# Substitutions in a minibinder against DXP reductoisomerase

An asparagine sat amid the greasy side chains of a helical surface, offering its amide to the binder's backbone. That surface belonged to our target, a DXP reductoisomerase C-terminal domain-containing protein from Planctomycetia. Every structure and outcome here was predicted by computer, and none was measured.

The target: MSGPTKRTDWSIPQTLQLLPPDFEAFPALRLGFEVAASGGTCGAVLNAANEVAVERFLQGKLDFLCITRLVQDILGHHNYDSVPTLQQLTAVDNWAREEARRWKS

The starting 72-residue minibinder: QLSKEELIELALLMLFSSSFAVAKAIGLSDPEAKEYAKKTLRRRLKKALDWSDEEVDKAVDAIEKLFDELMS

A model of the two together, with the target as the first chain:
């Protein structure tokens, strides 16, 4: 009677197999790609802030919707440079991680 | 609306995507950038969650597959 239930036993992510998730999550993903593609310091800041925010979320220390807010806030406050040196990239990366660790909604 | 598991998947996809994008920006090829993003996910999952290496590897592979579908 009951064969294996593919929905129950499947390890495939279900997000794209259901109705689209909250528009907020999808626009944040698209914005992330566009910001990273802009070059300069933006990609480094986005990635550094996002890495810390996701870790905090996984640890239960940050709500999911706050990930996008955290990243946008830090991006908006960083010292943008279109052609950064390695030293500038290292500095802004460290700064973004510190800001993300202490960020409060 | 979204389950805890779905939120985790979205968060990991966001991290994979930003890691891939920054690796591409510094000149890595697509396969190299995917490897960088996968290593980043492994590191953060192991640090944040009490999952076995097998569970972590399955999650990382699933997120890479999802990323590939979105980018195709």
């Amino acid at each position: 009677m009951s064969g294996p239930t593919k929905r129950t036993d499947w390890s495939i992510p279900q997000t794209l197999q259901l109705l689209p998730p909250d528009f907020e999550a999808f626009p944040a993903l698209r914005l992330g790609f566009e910001v990273a593609a802009s070059g300069g310091t933006c990609g480094a800041v986005l990635n550094a802030a996002n890495e810390v925010a996701v870790e905090r979320f996984l640890q239960g220390k940050l709500d999911f919707l706050c990930i996008t807010r955290l990243v946008q806030d830090i991006l908006g406050h960083h010292n943008y440079d279109s052609v950064p040196t390695l030293q500038q990239l290292t500095a802004v990366d460290n700064w973004a991680r510190e800001e993300a660790r202490r960020w409060k909604s | 609306q979204l389950s805890k598991e779905e939120l985790i998947e979205l968060a990991l996809l966001m991290l994979f995507s930003s890691s891939f994008a920054v690796a591409k920006a510094i000149g890595l090829s697509d396969p190299e950038a995917k490897e960088y993003a996968k290593k980043t996910l492994r590191r953060r999952l192991k640090k944040a969650l009490d999952w076995s290496d097998e569970e972590v590897d399955k999650a990382v592979d699933a997120i890479e597959k999802l990323f590939d579908e979105l980018m195709s």

The asparagine was the target's Asn50, hydrogen-bonded to the backbone of the binder's Met14. The binder's first helix made most of the contacts, while its second reached the target's Glu51, Glu55 and Leu58. Each trial was compared with the template, the best design up to that point. From here on, three-letter names denote target residues unless assigned to the binder.

## E9L and L12F

Our first trial, E9L with L12F, was predicted to weaken binding. Leucine at 9 traded the glutamate's hydrogen bonds to Thr15 and the Gln14 backbone for nonpolar contact with Ile12, Thr15 and Leu16. Phenylalanine at 12 reached Leu58, but the binder shifted and its second helix lost packing against Glu51 and Glu55.

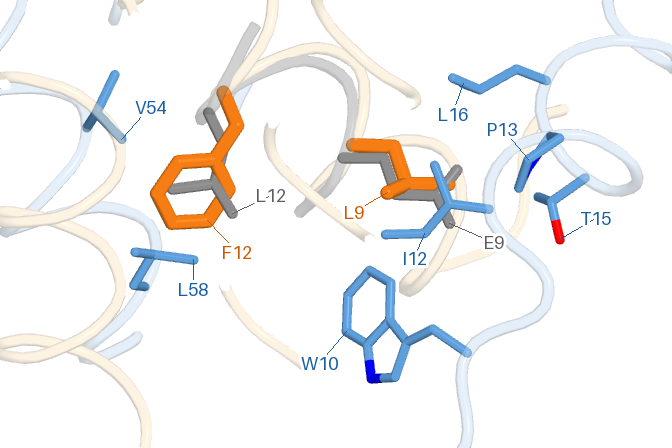
E9L and L12F near Thr15, Leu16 and Leu58, with old side chains gray, new ones orange and target residues blue. Dashes in these pictures mark polar contacts in a single prediction; some don't hold up in repeat predictions, and the text doesn't count them.

## L10W and L13F

L10W and L13F were expected to hurt. Tryptophan at 10 exchanged Thr15 and Ala25 for Phe26 and Leu29, keeping Phe64, while position 13 stayed on Leu29. The binder moved, perhaps to accommodate the rings, and its Leu49 left Leu58.

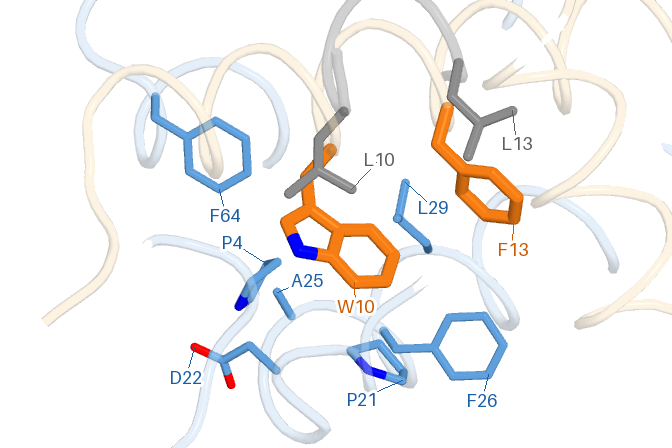
L10W and L13F beside Phe26, Leu29 and Phe64.

## E9L and V22F

Pairing E9L with V22F left predicted binding about the same. Position 9 again gave up its hydrogen bonds, while phenylalanine at 22 added Ala44 to the valine's contacts with Gly43 and Asn47. Gains and losses may have cancelled.

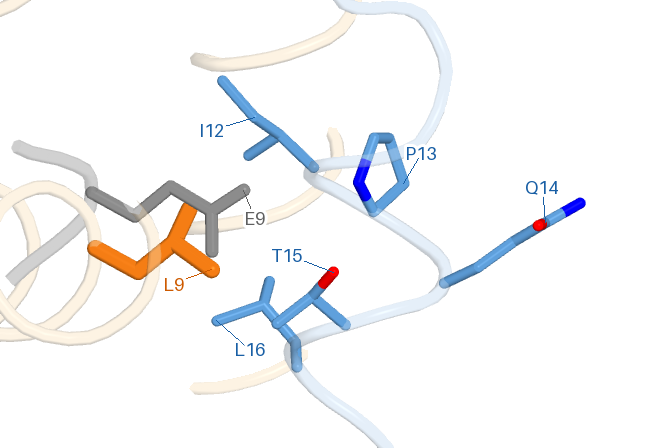
E9L beside Ile12, Thr15 and Leu16.

## L15A and L66K

With L15A and L66K, the design was expected to be a far weaker binder. The original leucines had covered Glu51 and Val54 from position 15, and Leu16 from 66. Shrinking one and charging the other plausibly removed important nonpolar contact, though the complex could not be placed reliably.

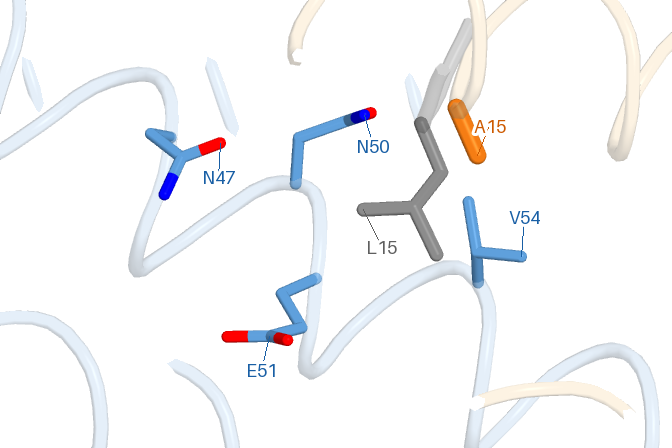
L15A with Glu51 and Val54.

## E6F and A48L

E6F plus A48L was predicted to weaken binding. Phenylalanine at 6 found Leu16, where glutamate had only skimmed the surface. Position 48 moved from Leu58 to Glu55, and the shifted binder lost contact between its Ala11 and Phe64. The leucine may have been too bulky.

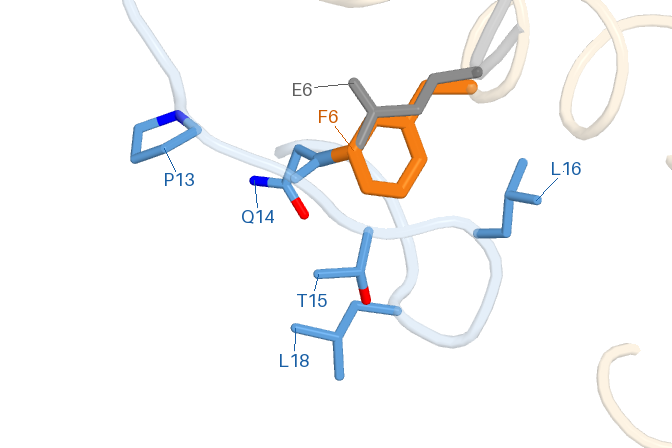
E6F near Thr15 and Leu16.

## L15P and M71K

L15P and M71K were expected to hurt badly, and no dependable binding arrangement emerged. Proline probably disrupted the helix facing Glu51 and Val54, while lysine put a charge where methionine had met Phe33.

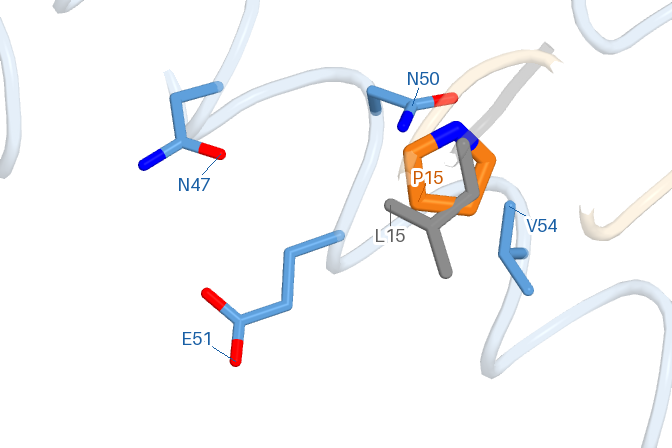
L15P with Asn50, Glu51 and Val54.

## I8F and E9T

The I8F and E9T variant was expected to be a weaker binder. The ring at 8 kept Leu58 but swapped Phe57 for Trp10 as the binder shifted. The shorter threonine at 9 only grazed Thr15, without the glutamate's hydrogen bonds.

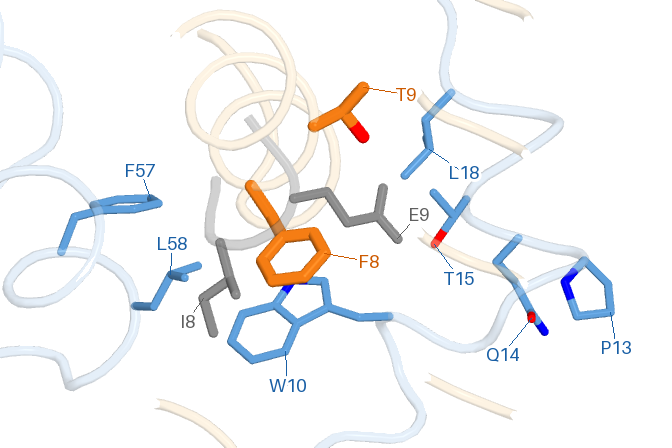
I8F and E9T near Trp10, Thr15, Phe57 and Leu58.

## L13M and R43V

L13M with R43V made little predicted difference. The binder shifted, position 13 left Leu29, and position 43 lost a marginal contact with Glu51. Apparently neither contact was essential to this template.

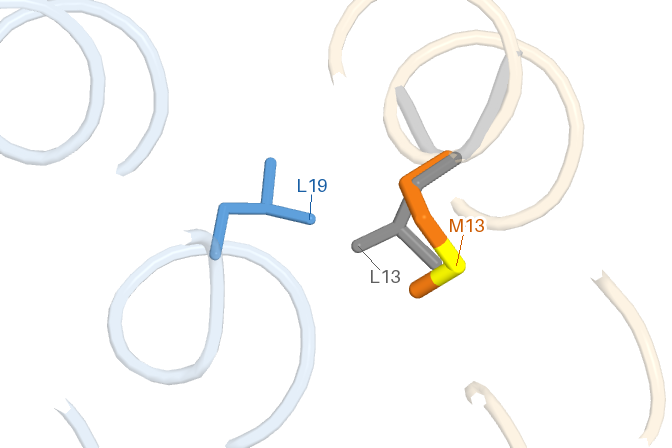
L13M near Leu19, with the old binder overlaid on the new pose.

## V22F and E69H

V22F and E69H were predicted to strengthen binding, and this design became the template. The ring again spanned Gly43, Ala44 and Asn47, although the binder lost some hydrogen bonding to Asn47. Glycine and alanine leave room for a large side chain, which may explain the gain. Histidine at 69 had no lasting contact, where glutamate had brushed Leu16, but its contribution was not isolated.

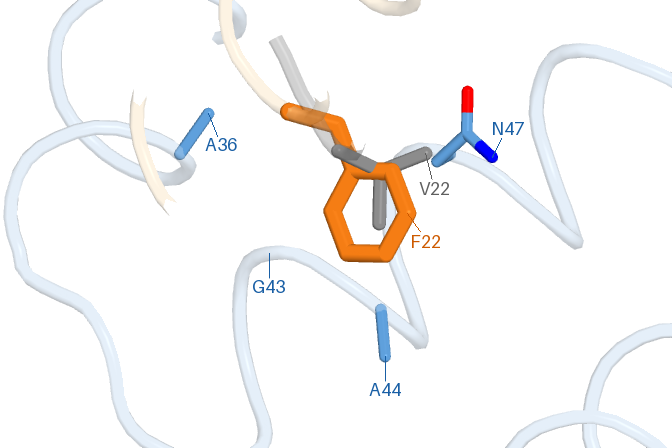
V22F against Gly43, Ala44 and Asn47.

## S18T and F22L

On the new template, S18T and F22L were expected to hurt greatly. Threonine preserved the serine's contact with Leu46 and hydrogen bond to Asn50, whereas leucine at 22 fell short of Ala44. Losing the ring was a plausible cause, though the modest contact changes hardly explained so large a drop.

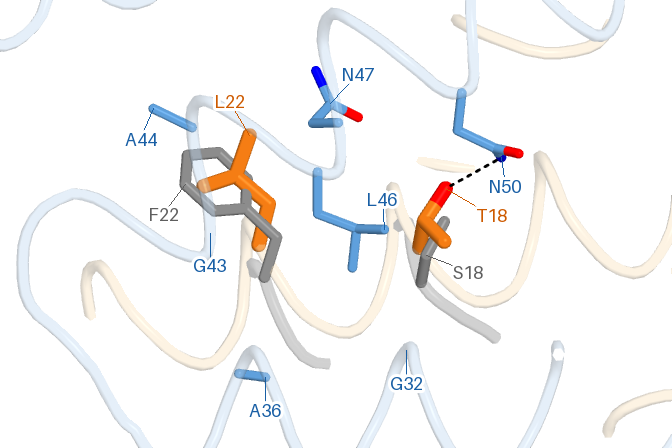
F22L and S18T near Ala44, Leu46, Asn47 and Asn50.

## L7R and K58E

Predicted binding was essentially unchanged by L7R and K58E. Arginine lay against Phe64 as leucine had, presumably using its hydrocarbon stem. Position 58 stayed clear of the target with either charge.

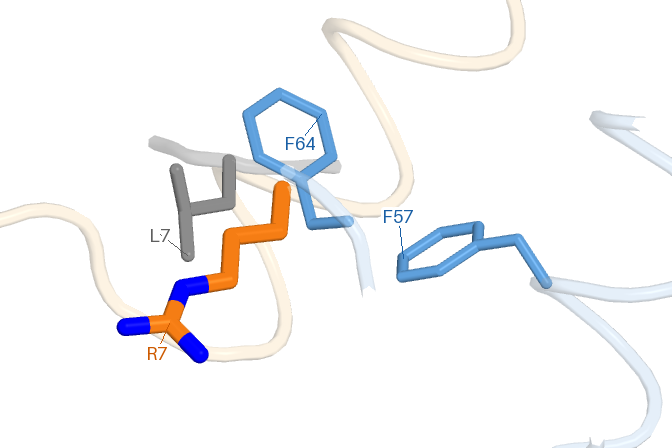
L7R beside Phe57 and Phe64.

## E5D and K58D

E5D and K58D were expected neither to help nor to hurt. Both positions had lain outside the interface, and only the aspartate at 5 now came near the target, at Ser2.

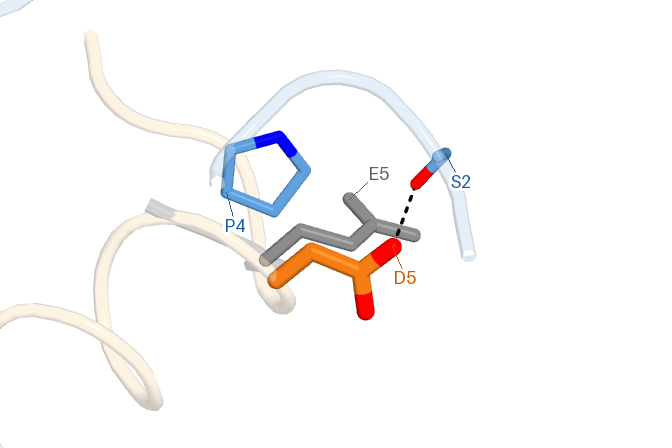
E5D near Ser2 and Pro4, with the old binder overlaid on the new pose.

## A59D and L66F

A59D with L66F was predicted to weaken binding. Aspartate gave position 59 a new salt bridge to Arg7, and phenylalanine retained the leucine's contact with Leu16. However, the binder's Glu9 and Leu12 lost packing against Thr15 and Leu58, which may have outweighed the ion pair.

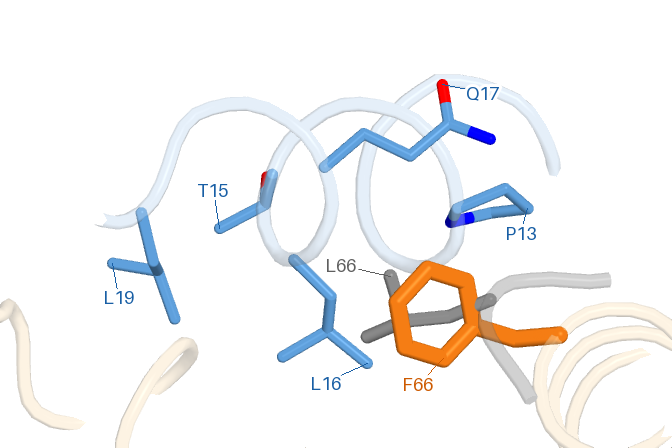
L66F near Thr15, Leu16 and Leu19.

## L7K and S18V

L7K and S18V gave a design expected to be a stronger binder, and both were carried forward. Lysine reached Phe57 as well as Phe64. Valine gave up the serine's hydrogen bond to Asn50 and nestled against Leu46, Asn47 and Asn50. Even beside these amides, nonpolar contact seemed useful, though either substitution could have driven the gain.

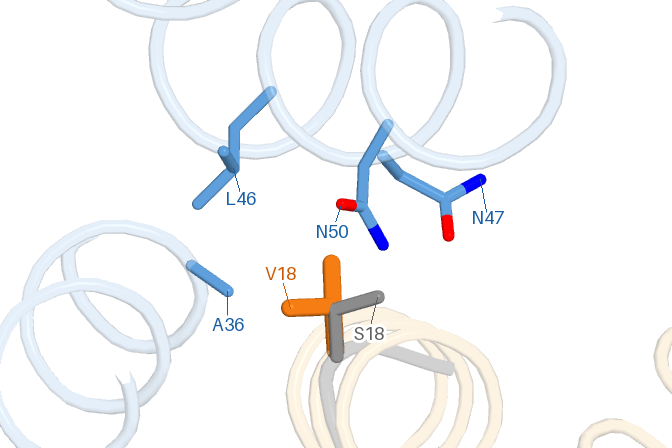
S18V among Leu46, Asn47 and Asn50.

## A21F and R44M

A21F and R44M were expected to help, and both joined the template. Methionine surrendered the arginine's salt bridges to Glu51 and Glu55, but kept contact with both and added Leu58. It also removed a positive charge near Arg97, possibly relieving repulsion. Position 21 left Phe33 and only skirted Gly32, while the shifted binder brought its Ile8 onto Leu58 and its Met14 onto Ala28.

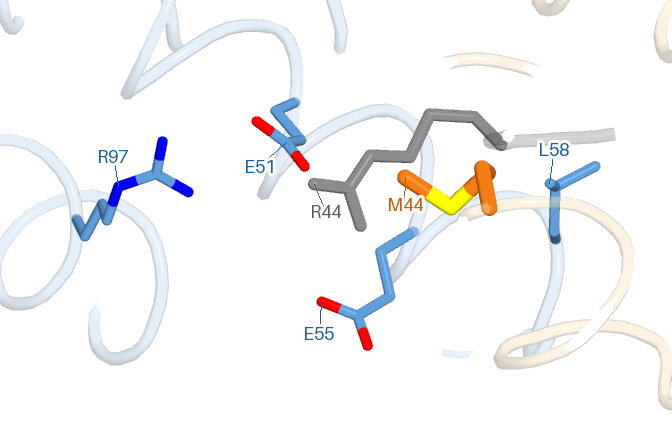
R44M with Glu51, Glu55, Leu58 and Arg97.

## A11L and R43Y

A11L with R43Y was predicted to weaken binding sharply. Leucine at 11 added Phe64 and Ile67 to the alanine's contact with Phe57, yet neighboring binder residues lost their hold on those phenylalanines, and the backbone hydrogen bond to Asn50 disappeared. The leucine may have acted as a wedge. Tyrosine also removed the salt bridge that the binder's Arg43 had by now formed with Glu51.

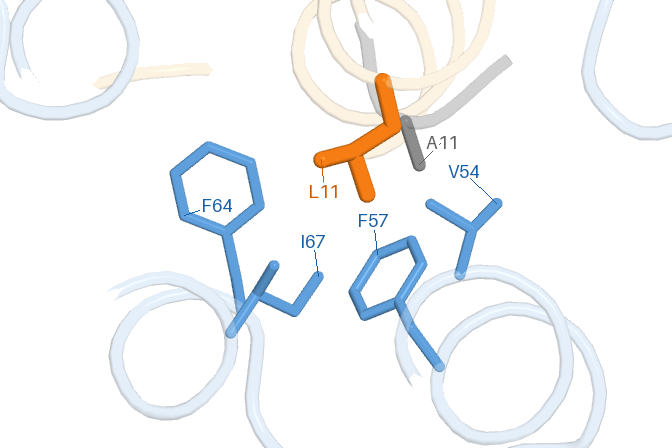
A11L among Val54, Phe57, Phe64 and Ile67.

## W51Y and A59I

W51Y and A59I had no clear predicted effect. Loop position 51 remained off the target, while isoleucine brought position 59 into contact with Trp10, to no apparent benefit.

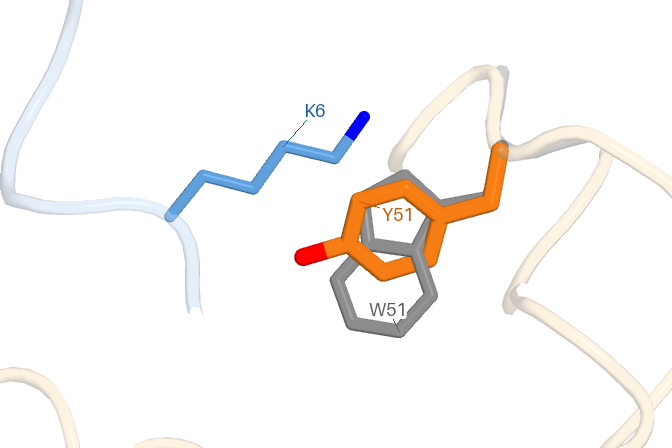
W51Y near Lys6, with the old binder overlaid on the new pose.

## What the predictions favored

The best design carried L7K, S18V, A21F, V22F, R44M and E69H. It had a confidently modelled interface and was expected to be a far stronger binder than the start.

Its sequence: QLSKEEKIELALLMLFSVSFFFAKAIGLSDPEAKEYAKKTLRRMLKKALDWSDEEVDKAVDAIEKLFDHLMS

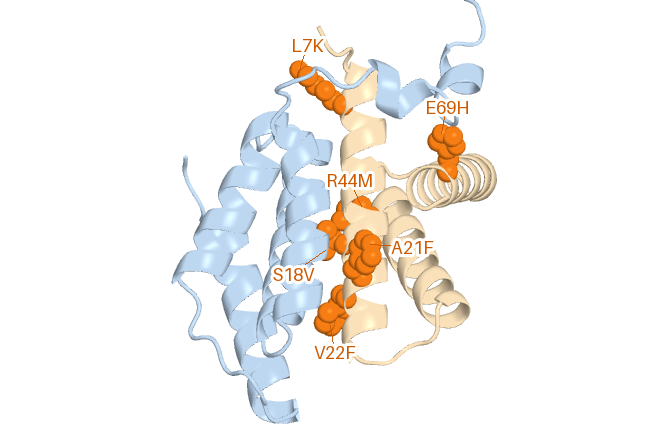
The final complex, with target pale blue, binder pale orange and substituted side chains as orange spheres.

The predictions favored a largely nonpolar face on the binder's first helix: a long side chain at 7 and isoleucine at 8 against Phe57, alanine at 11, leucine at 15 over Val54, valine at 18 against Leu46, and phenylalanine at 22 over Gly43 and Ala44. Methionine at 14 contacted Ala28, Ile67 and Thr68 while its backbone bonded to Asn50. On the second helix, they favored methionine at 44 and alanine at 48 against Leu58, with positive charges at 43 and 47 pairing with Glu51 and Glu55.

Because substitutions came in pairs, individual preferences remained inferences. With that caution, the predictions argued against extra bulk at 8, 10, 11 and 48, alanine or proline at 15, and leucine in place of the ring at 22.